Target: tRNA threonylcarbamoyladenosine biosynthesis protein TsaE, from Gammaproteobacteria; the sequence may be one domain of it.

Target sequence: MNQMTKILVNETETAAFATAFADAMHKNNGLAAKLYLYGNLGAGKTTFSRYFIQAFGMDGPVKSQTYTLIEPYEFEGFTLLHCDLYRLASPLEIYDLGLLEEESAMWLIEWPEKGEGVLPKSDLNLRLNRTGETLTLELEAVSALGEAILAEL
Starting binder sequence: MSALVRFLRFLLRLLDGDDDDRFERFQRSRGFLQRLADWQIFRAERRLRRASGDEARRYAAELRAYRQIADRIENARDDADLDAFERFLRELRQ

Backbone model:
């Protein structure tokens, strides 16, 4: 299975799907998976990211800062890096950030197109589109790990 | 090239210039720079926990440097502070 579409009609369904997604990551040794989130401003990337990060058992709120670039979250047995590349001036700046050296971490990257030419291939691409409260989430597996994770969803 | 040296080059490029608005430009970037420094601290702390011997000493030195950088980013109040910050960064690079 290489592709899947989910229609999530409210935030309760979004939170439930994010939980199922996190469980699928655990079952498939996906804790180092590279997840790229696409979509326009307001498409729900940050909202989905918040539910997804929380699903791994985070205490307290996911950080929301004016200049979010890379936020690490430490969980038992792995680290998740939540990255928002929207304000990146050039893909080449990624080399200066040290992100590429963190291959053992899970990557959750918003605006991955800002790093085109420098970012490696993902395991899964998530394309988000919001209409009202409804979130349409298109998932595409890029690697064998991505395919295994999708099969559990 | 070490992660610290790359970070120092990045910071020195951002501080380059002698125009009248340098401190205001720094102020607009302060939050971004604070987040970058915090990220480097996180990386250095992680690596130090897993290191021993010469590696541990190197990572500990890098961590101290990153913390000093973060402190200066947080506390710079004028162009004189930025001049001192630039001198500090250049000395670390050597």
């Amino acid at each position: 299975m290489n592709q899947m579409t989910k229609i999530l009609v409210n935030e309760t369904e979004t939170a439930a799907f994010a939980t199922a997604f996190a469980d699928a990551m655990h079952k498939n040794n996906g804790l180092a998976a590279k997840l790229y989130l696409y979509g326009n401003l307001g498409a729900g990337k940050t909202t989905f990211s918040r539910y997804f990060i929380q699903a791994f058992g985070m205490d307290g709120p996911v950080k929301s800062q004016t200049y979010t670039l890379i936020e690490p979250y430490e969980f038992e047995g792995f680290t998740l890096l939540h990255c928002d590349l929207y304000r990146l001036a050039s893909p080449l700046e990624i080399y200066d950030l040290g992100l590429l050296e963190e291959e053992s971490a899970m990557w959750l990257i918003e605006w991955p197109e800002k790093g085109e030419g420098v970012l490696p291939k993902s395991d899964l691409n998530l394309r988000l589109n919001r209409t009202g409260e409804t979130l349409t989430l298109e998932l595409e597996a890029v690697s064998a790990l991505g395919e295994a994770i999708l099969a559990e969803l | 090239m070490s992660a610290l040296v790359r970070f120092l080059r990045f910071l020195l490029r951002l501080l380059d210039g002698d125009d009248d608005d340098r401190f205001e430009r720094f102020q607009r970037s302060r939050g971004f720079l604070q987040r970058l420094a915090d990220w480097q601290i996180f990386r250095a702390e992680r690596r130090l926990r897993r290191a021993s011997g010469d590696e541990a000493r190197r990572y500990a030195a890098e961590l101290r440097a990153y913390r000093q950088i973060a402190d200066r980013i947080e506390n710079a109040r004028d162009d004189a502070d930025l001049d001192a910050f630039e001198r500090f960064l250049r000395e670390l690079r050597q």

Every structure and every binding outcome here is computed, read from modelled complexes and the scores of their interfaces; none is measured.

Trial 1 makes one substitution in the starting design, which serves as the first reference: F32L, on helix 2 of the binder. How does trading an aromatic ring for a smaller greasy side chain affect binding?

Prediction: F32L performs about level with the reference in silico, so F32 stays. In the reference, F32 lies against the target's Y67 and L69, and L32 rests on the same two residues. Both side chains are hydrophobic, which probably explains why one can stand in for the other. Nearby, the binder's R43 also picks up contact with the target's E102.

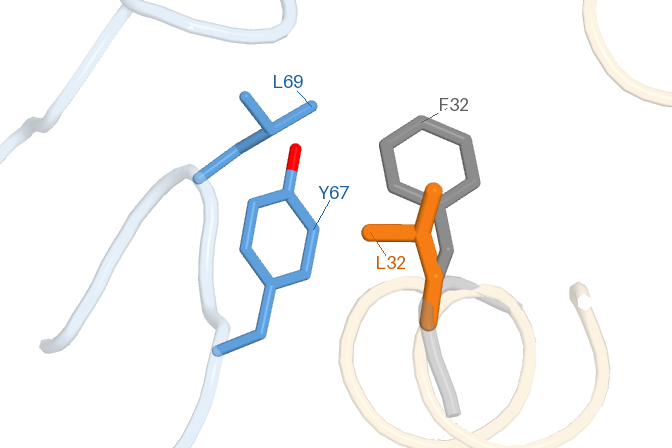
Close-up of F32L, with the old side chain in gray, the new one in orange and the target's Y67 and L69 in blue. Only one of the repeated predictions is pictured each time, with dashes for its possible hydrogen bonds; the text goes by what most predictions agree on, which may be fewer bonds.

Trial 2 turns to helix 1 with R13K, which keeps the positive charge but changes the group that carries it. Does the swap matter?

Prediction: R13K is expected to bind about as well as the reference, and R13 is retained. The arginine only grazes the target's D96; the lysine lightly touches D96 and E93. Either positive side chain suits this acidic patch, a likely reason for the even result.

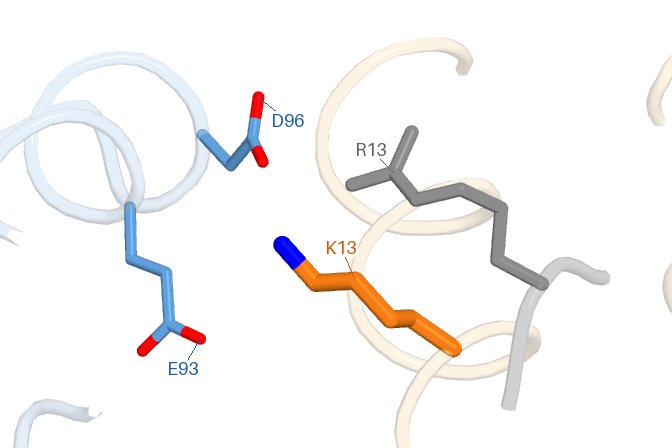
Close-up of R13K, with the target's E93 and D96.

Trial 3 combines four substitutions on helix 2: Q40R, F42R, R43Y and R49L. What happens when they arrive together?

Prediction: the set underperforms the reference in silico and is dropped. In the reference, Q40 hydrogen-bonds to the backbone of the target's L97, F42 covers P72, E74 and T79, and R43 sits against G98 while forming salt bridges with E101 and E102. R49 has only a faint contact with E74. The variant's placement on the target is not reliable, so its new contacts cannot be read. Losing R43's positive charge beside two acids may contribute, but the trial cannot separate the four changes.

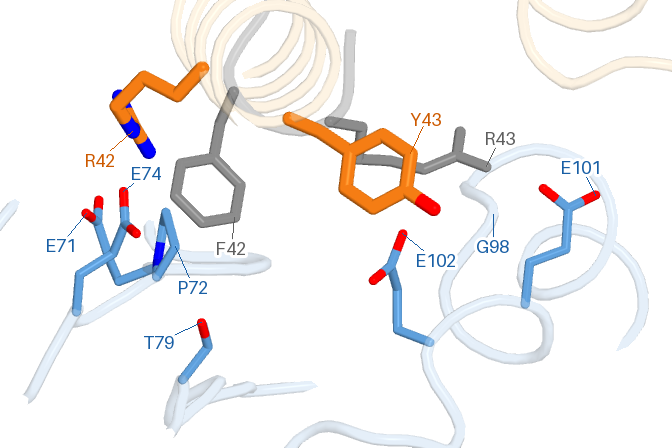
Close-up of F42R and R43Y, with the variant laid onto the earlier design's pose and the target's E71, P72, E74, T79, G98, E101 and E102.

Trial 4 is a single substitution further along helix 2, R46K. Is a positive charge enough here, or does arginine itself matter?

Prediction: R46K comes out roughly equal to the reference, and R46 is kept. The arginine forms a salt bridge with the target's E102. The lysine makes only slight contact with E102 and T79, so the modelled salt bridge is lost without a clear cost. The retained positive charge near E102 may be what softens the loss.

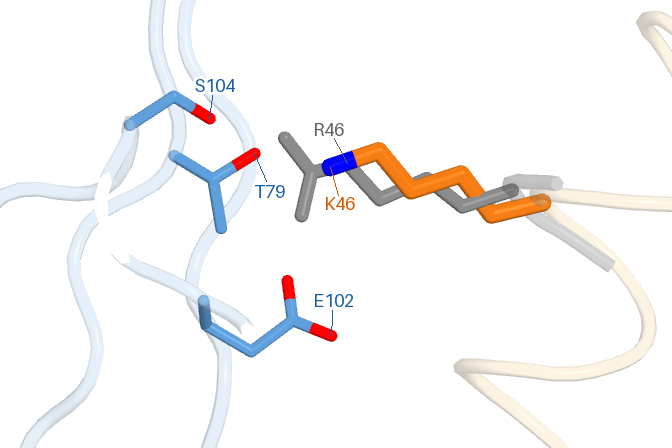
Close-up of R46K, with the target's T79, E102 and S104.

Trial 5 brings together R13V on helix 1 and R28E, F32L and R35Y on helix 2. How does the binder fare with three arginines replaced at once?

Prediction: this combination is predicted to weaken binding, and none of it is carried forward. The reference's R35 is the busiest of the four residues: it hydrogen-bonds to the target's Q65, lies along Q65, Y67 and T68, and forms a salt bridge with E71. R13 and R28 make only light contact, with D96 and Y67. The model gives no dependable position for the variant. F32L is neutral alone, so suspicion shifts to the other three, where positive charge is lost against a largely acidic surface. Which of them matters most remains open.

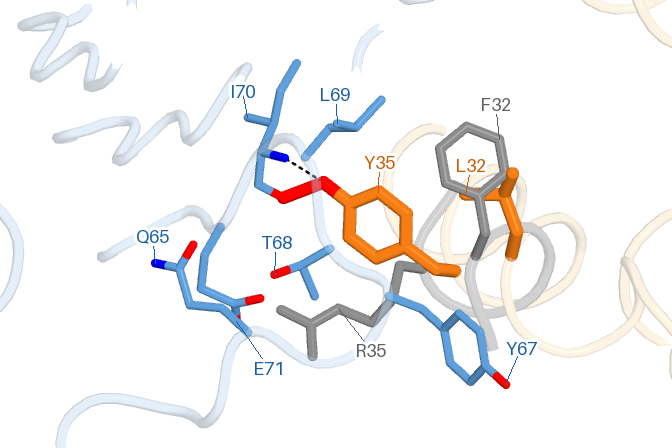
Close-up of R35Y and F32L, with the target's Q65, Y67, T68, L69, I70 and E71.

Trial 6 tests F42H on helix 2. Can a smaller, more polar ring take the place of phenylalanine?

Prediction: F42H is expected to be a weaker binder than the reference, so F42 remains. The phenylalanine lies over the target's P72, E74 and T79. With histidine, the modelled pose is too uncertain to show which contacts survive. Histidine's greater polarity is a plausible reason, since it gives up some of the hydrophobic character that suits P72.

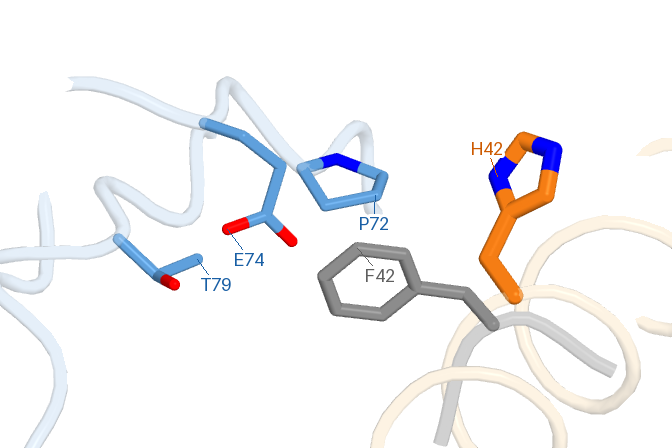
Close-up of F42H, with the target's P72, E74 and T79.

Trial 7 reverses a charge on helix 2 with R49E. The nearest target residue is itself acidic, so what does the reversal do?

Prediction: R49E neither gains nor loses noticeably in silico, and the reference keeps R49. The arginine has just a marginal contact with the target's E74, and the glutamate has no lasting contact at all. The position probably lies too far out on the edge for its charge to count for much.

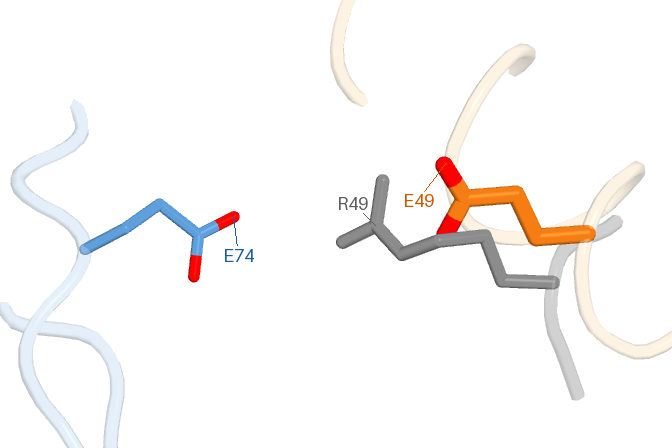
Close-up of R49E, with the target's E74.

Trial 8 makes four substitutions on helix 2: R35K, R46Y, R47S and R49F. One keeps its positive charge and three give it up. Where does that leave the design?

Prediction: the group underperforms in silico, and the reference is unchanged. Its R35 contacts Q65, Y67, T68 and E71 on the target, while R46 and R47 form salt bridges with E102 and E101. The variant has no reliably modelled pose in which to trace replacements. Removing positive charge near those two glutamates is a reasonable suspect, though the combined result cannot assign blame.

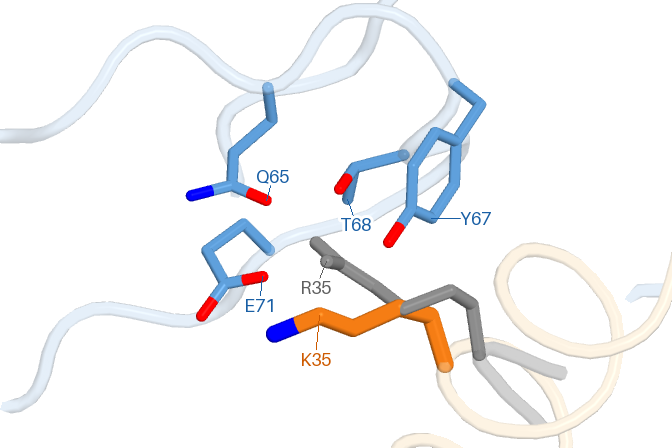
Close-up of R35K, with the target's Q65, Y67, T68 and E71.

Trial 9 places a hydrophobic residue near the start of helix 2, R28L. Does this site need its charge?

Prediction: R28L binds about as well as the reference by computation, and R28 stays. The arginine just meets the target's Y67, and the leucine has no stable contact. With so little interaction to lose, a flat result is unsurprising.

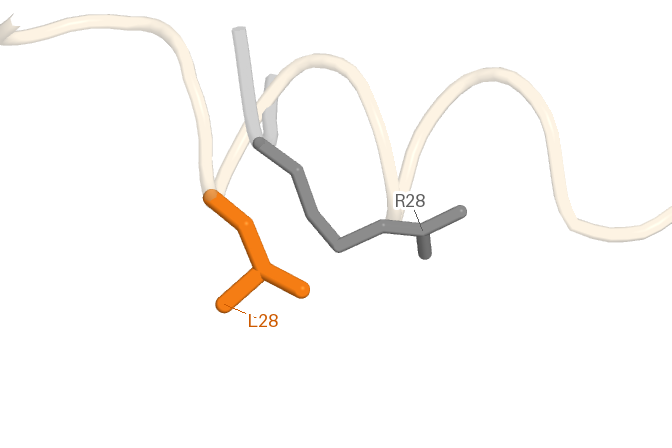
Close-up of R28L, where no target residue is close enough to be drawn.

Trial 10 revisits the same position with a charged alternative, R28K. Does lysine behave differently from leucine?

Prediction: R28K also ranks alongside the reference, which again keeps R28. K28 loses the slight touch on the target's Y67 and finds no steady partner. Taken with R28L, this suggests that the side chain here carries little of the binding in this reference, charged or not.

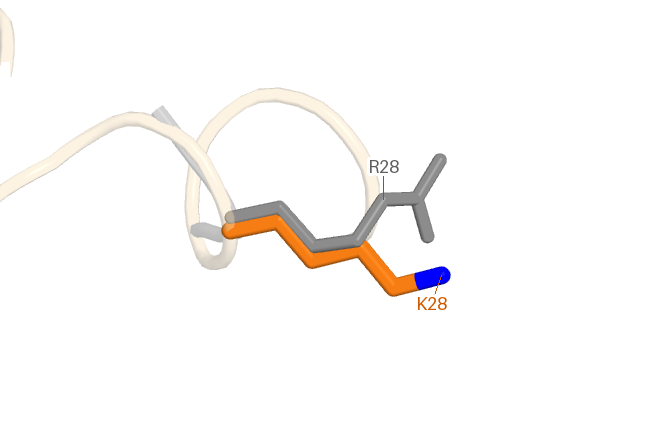
Close-up of R28K, with the old binder laid onto the new pose and no target residue close enough to be drawn.

Trial 11 enlarges a hydrophobic side chain in the middle of helix 2, L36F. Is there room for an aromatic ring?

Prediction: L36F is predicted to weaken binding, and L36 is retained. The leucine has modest contact with the target's L69 and L97. Phenylalanine is hydrophobic too, so its larger size is the likelier problem, but the uncertain pose leaves that unconfirmed.

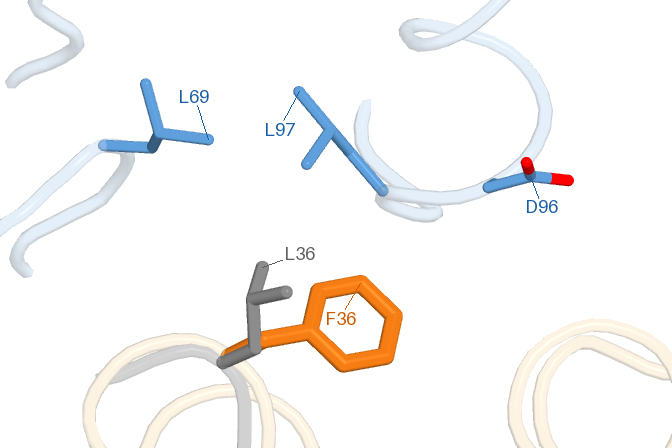
Close-up of L36F, with the target's L69, D96 and L97.

Trial 12 returns to position 32 with F32M, an unbranched, flexible side chain in place of the ring. How does it compare with phenylalanine?

Prediction: F32M outperforms the reference in silico by a large margin and becomes the new reference. M32 keeps the contact with the target's L69, gives up Y67 and reaches R87. The binder's R28 also gains a hydrogen bond from its own backbone to R87. Methionine's flexibility may help it settle against both L69 and R87, although these modest contact changes do not fully account for so large a gain.

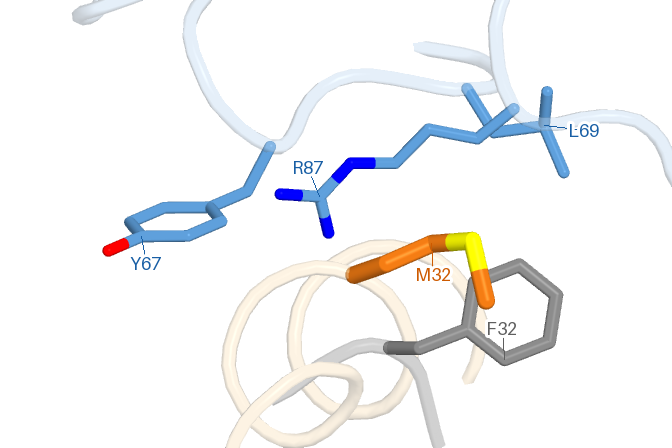
Close-up of F32M, with the target's Y67, L69 and R87.

Trial 13 starts from the reference with M32 and reverses a charge on helix 1, R6E. What does an acidic side chain do here?

Prediction: R6E is expected to be a far weaker binder, and R6 is kept. In this reference, R6 forms a salt bridge with the target's E101, lies against D96 and hydrogen-bonds to the backbone of Y95. E6 instead sits near E101 with the same negative charge, so repulsion replacing attraction is the natural explanation.

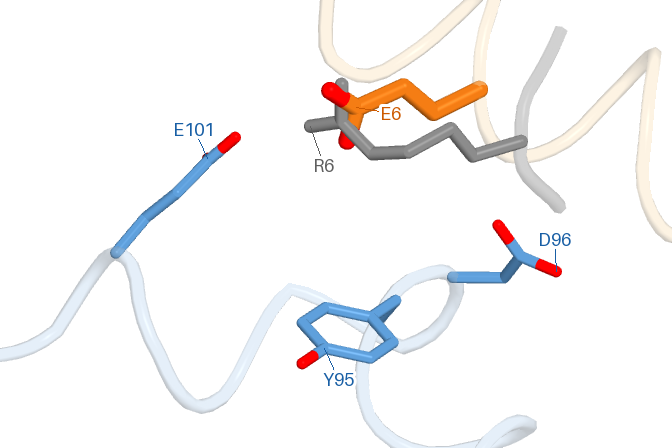
Close-up of R6E, with the target's Y95, D96 and E101.

Trial 14 combines A3S and R6K on helix 1 with W39F and F42W on helix 2. What does this mixed set do to the interface?

Prediction: the four together are predicted to strengthen binding, and all are carried into the new reference. K6 retains the salt bridge with the target's E101 and the contact with D96, but loses the hydrogen bond to Y95. F39 still covers I70, P72 and L81, exchanging contact with E102 and a hydrogen bond to the L97 backbone for contact with G98. W42 keeps P72, E74 and T79, adds L81 and hydrogen-bonds to E74. S3, like A3, has no steady contact. The larger aromatic surface of W42 may help, but the gain belongs to the set.

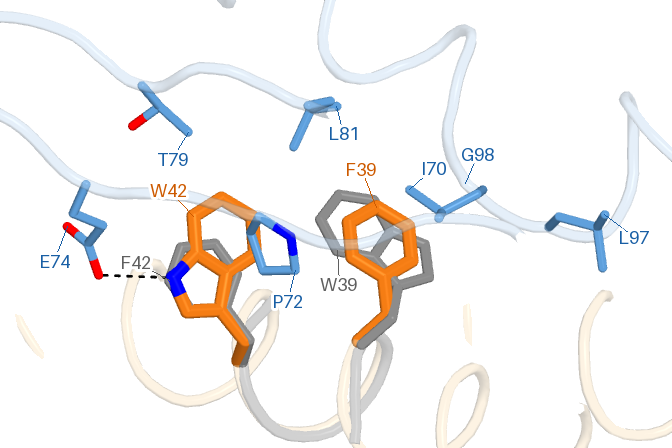
Close-up of W39F and F42W, with the target's I70, P72, E74, T79, L81, L97 and G98.

Trial 15 changes one of those new residues, W42R. Can a positive charge near E74 replace the tryptophan?

Prediction: W42R falls far below the reference in silico, so W42 stays. R42 touches only the target's P72, losing E74, T79, L81 and the hydrogen bond to E74. L36 gains contact with I70, and R43 gains a hydrogen bond to the G98 backbone, yet neither makes up the difference. The loss of broad aromatic contact is the probable cause.

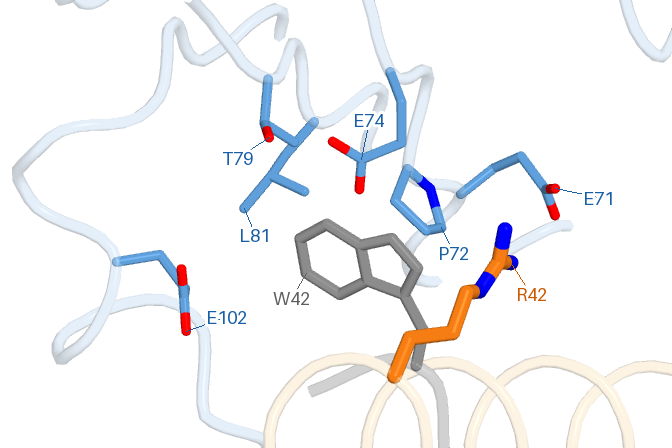
Close-up of W42R, with the target's E71, P72, E74, T79, L81 and E102.

Trial 16 moves to helix 1 with L14R, where the leucine has no steady contact with the target. What can a long, charged side chain do from there?

Prediction: L14R is expected to be a stronger binder and becomes the reference. R14 forms a salt bridge with the target's E93 and a hydrogen bond to the backbone of R87, while L36 gains contact with I70. Pairing opposite charges at a previously idle position is the likely benefit.

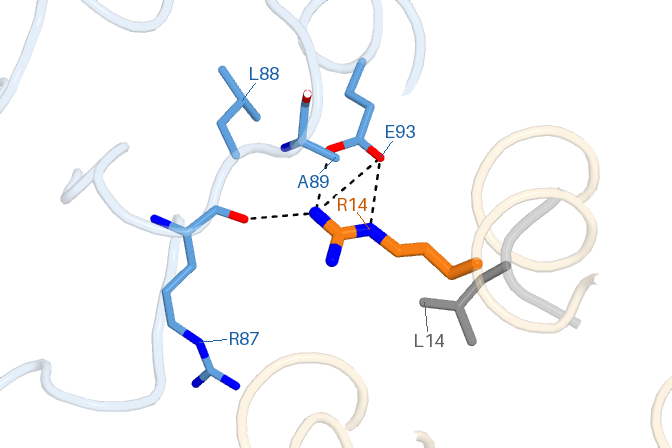
Close-up of L14R, with the target's R87, L88, A89 and E93.

Trial 17 puts a charge in the middle of helix 2 with L36K. Does this position accept lysine?

Prediction: L36K is far weaker than the reference in silico, and L36 is kept. The leucine lies among the target's L69, I70 and L97, all hydrophobic. A charged lysine is poorly suited to such surroundings, although its pose is too uncertain to show where it goes.

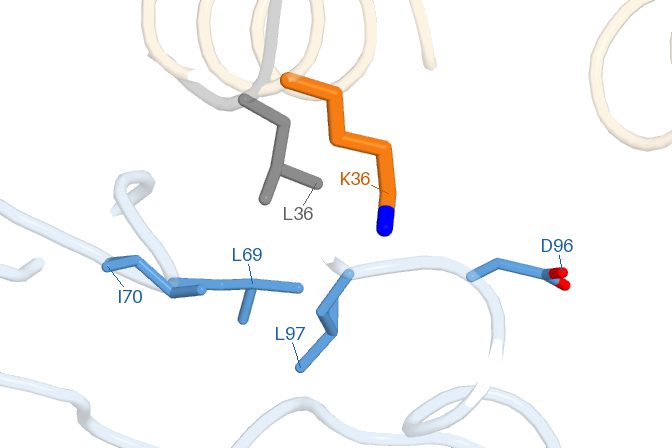
Close-up of L36K, with the target's L69, I70, D96 and L97.

Which design leads after the last trial? It is the one from trial 16, carrying A3S, R6K, L14R, F32M, W39F and F42W, and it is predicted to bind far better than the starting design.

Final binder sequence: MSSLVKFLRFLLRRLDGDDDDRFERFQRSRGMLQRLADFQIWRAERRLRRASGDEARRYAAELRAYRQIADRIENARDDADLDAFERFLRELRQ

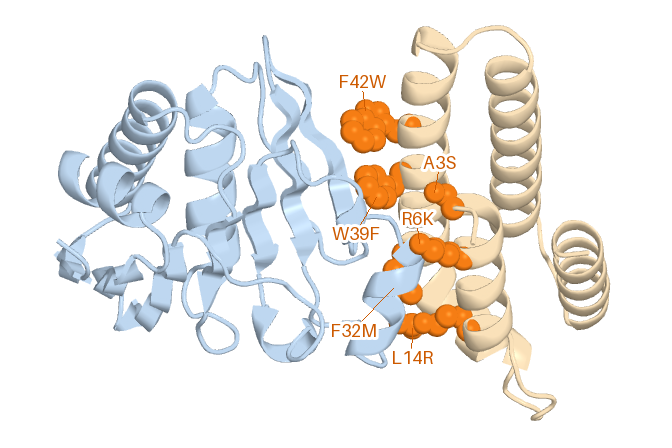
The whole final complex, with the target in pale blue, the binder in pale orange and the side chains that differ from the start as orange spheres.

What does this target want from a binder? The predictions favor a hydrophobic center on helix 2, ringed by positive charge. Position 36 favors leucine over both phenylalanine and lysine, against L69, I70 and L97. Position 42 favors a large aromatic: histidine does worse than phenylalanine, and arginine far worse than tryptophan. Tryptophan's edge over phenylalanine is less certain, because it arrives within a set, as does F39. At position 32, methionine is clearly preferred to phenylalanine, which leucine merely equals.

Around that center, the target presents E71, E93, D96, E101 and E102. The predictions favor positive side chains at 6 and 14, and glutamate at 6 is strongly disfavored. Lysine can replace arginine at 13 and 46 with little change. R35 and R43 also pair with acids in the final model, but they are altered only in groups, so their individual worth is unproven. Positions 28 and 49 tolerate side-chain changes in the early reference and look like poor places to seek large gains. Above all, the predictions advise against negative charge facing E101, and against polar or charged replacements in the hydrophobic center.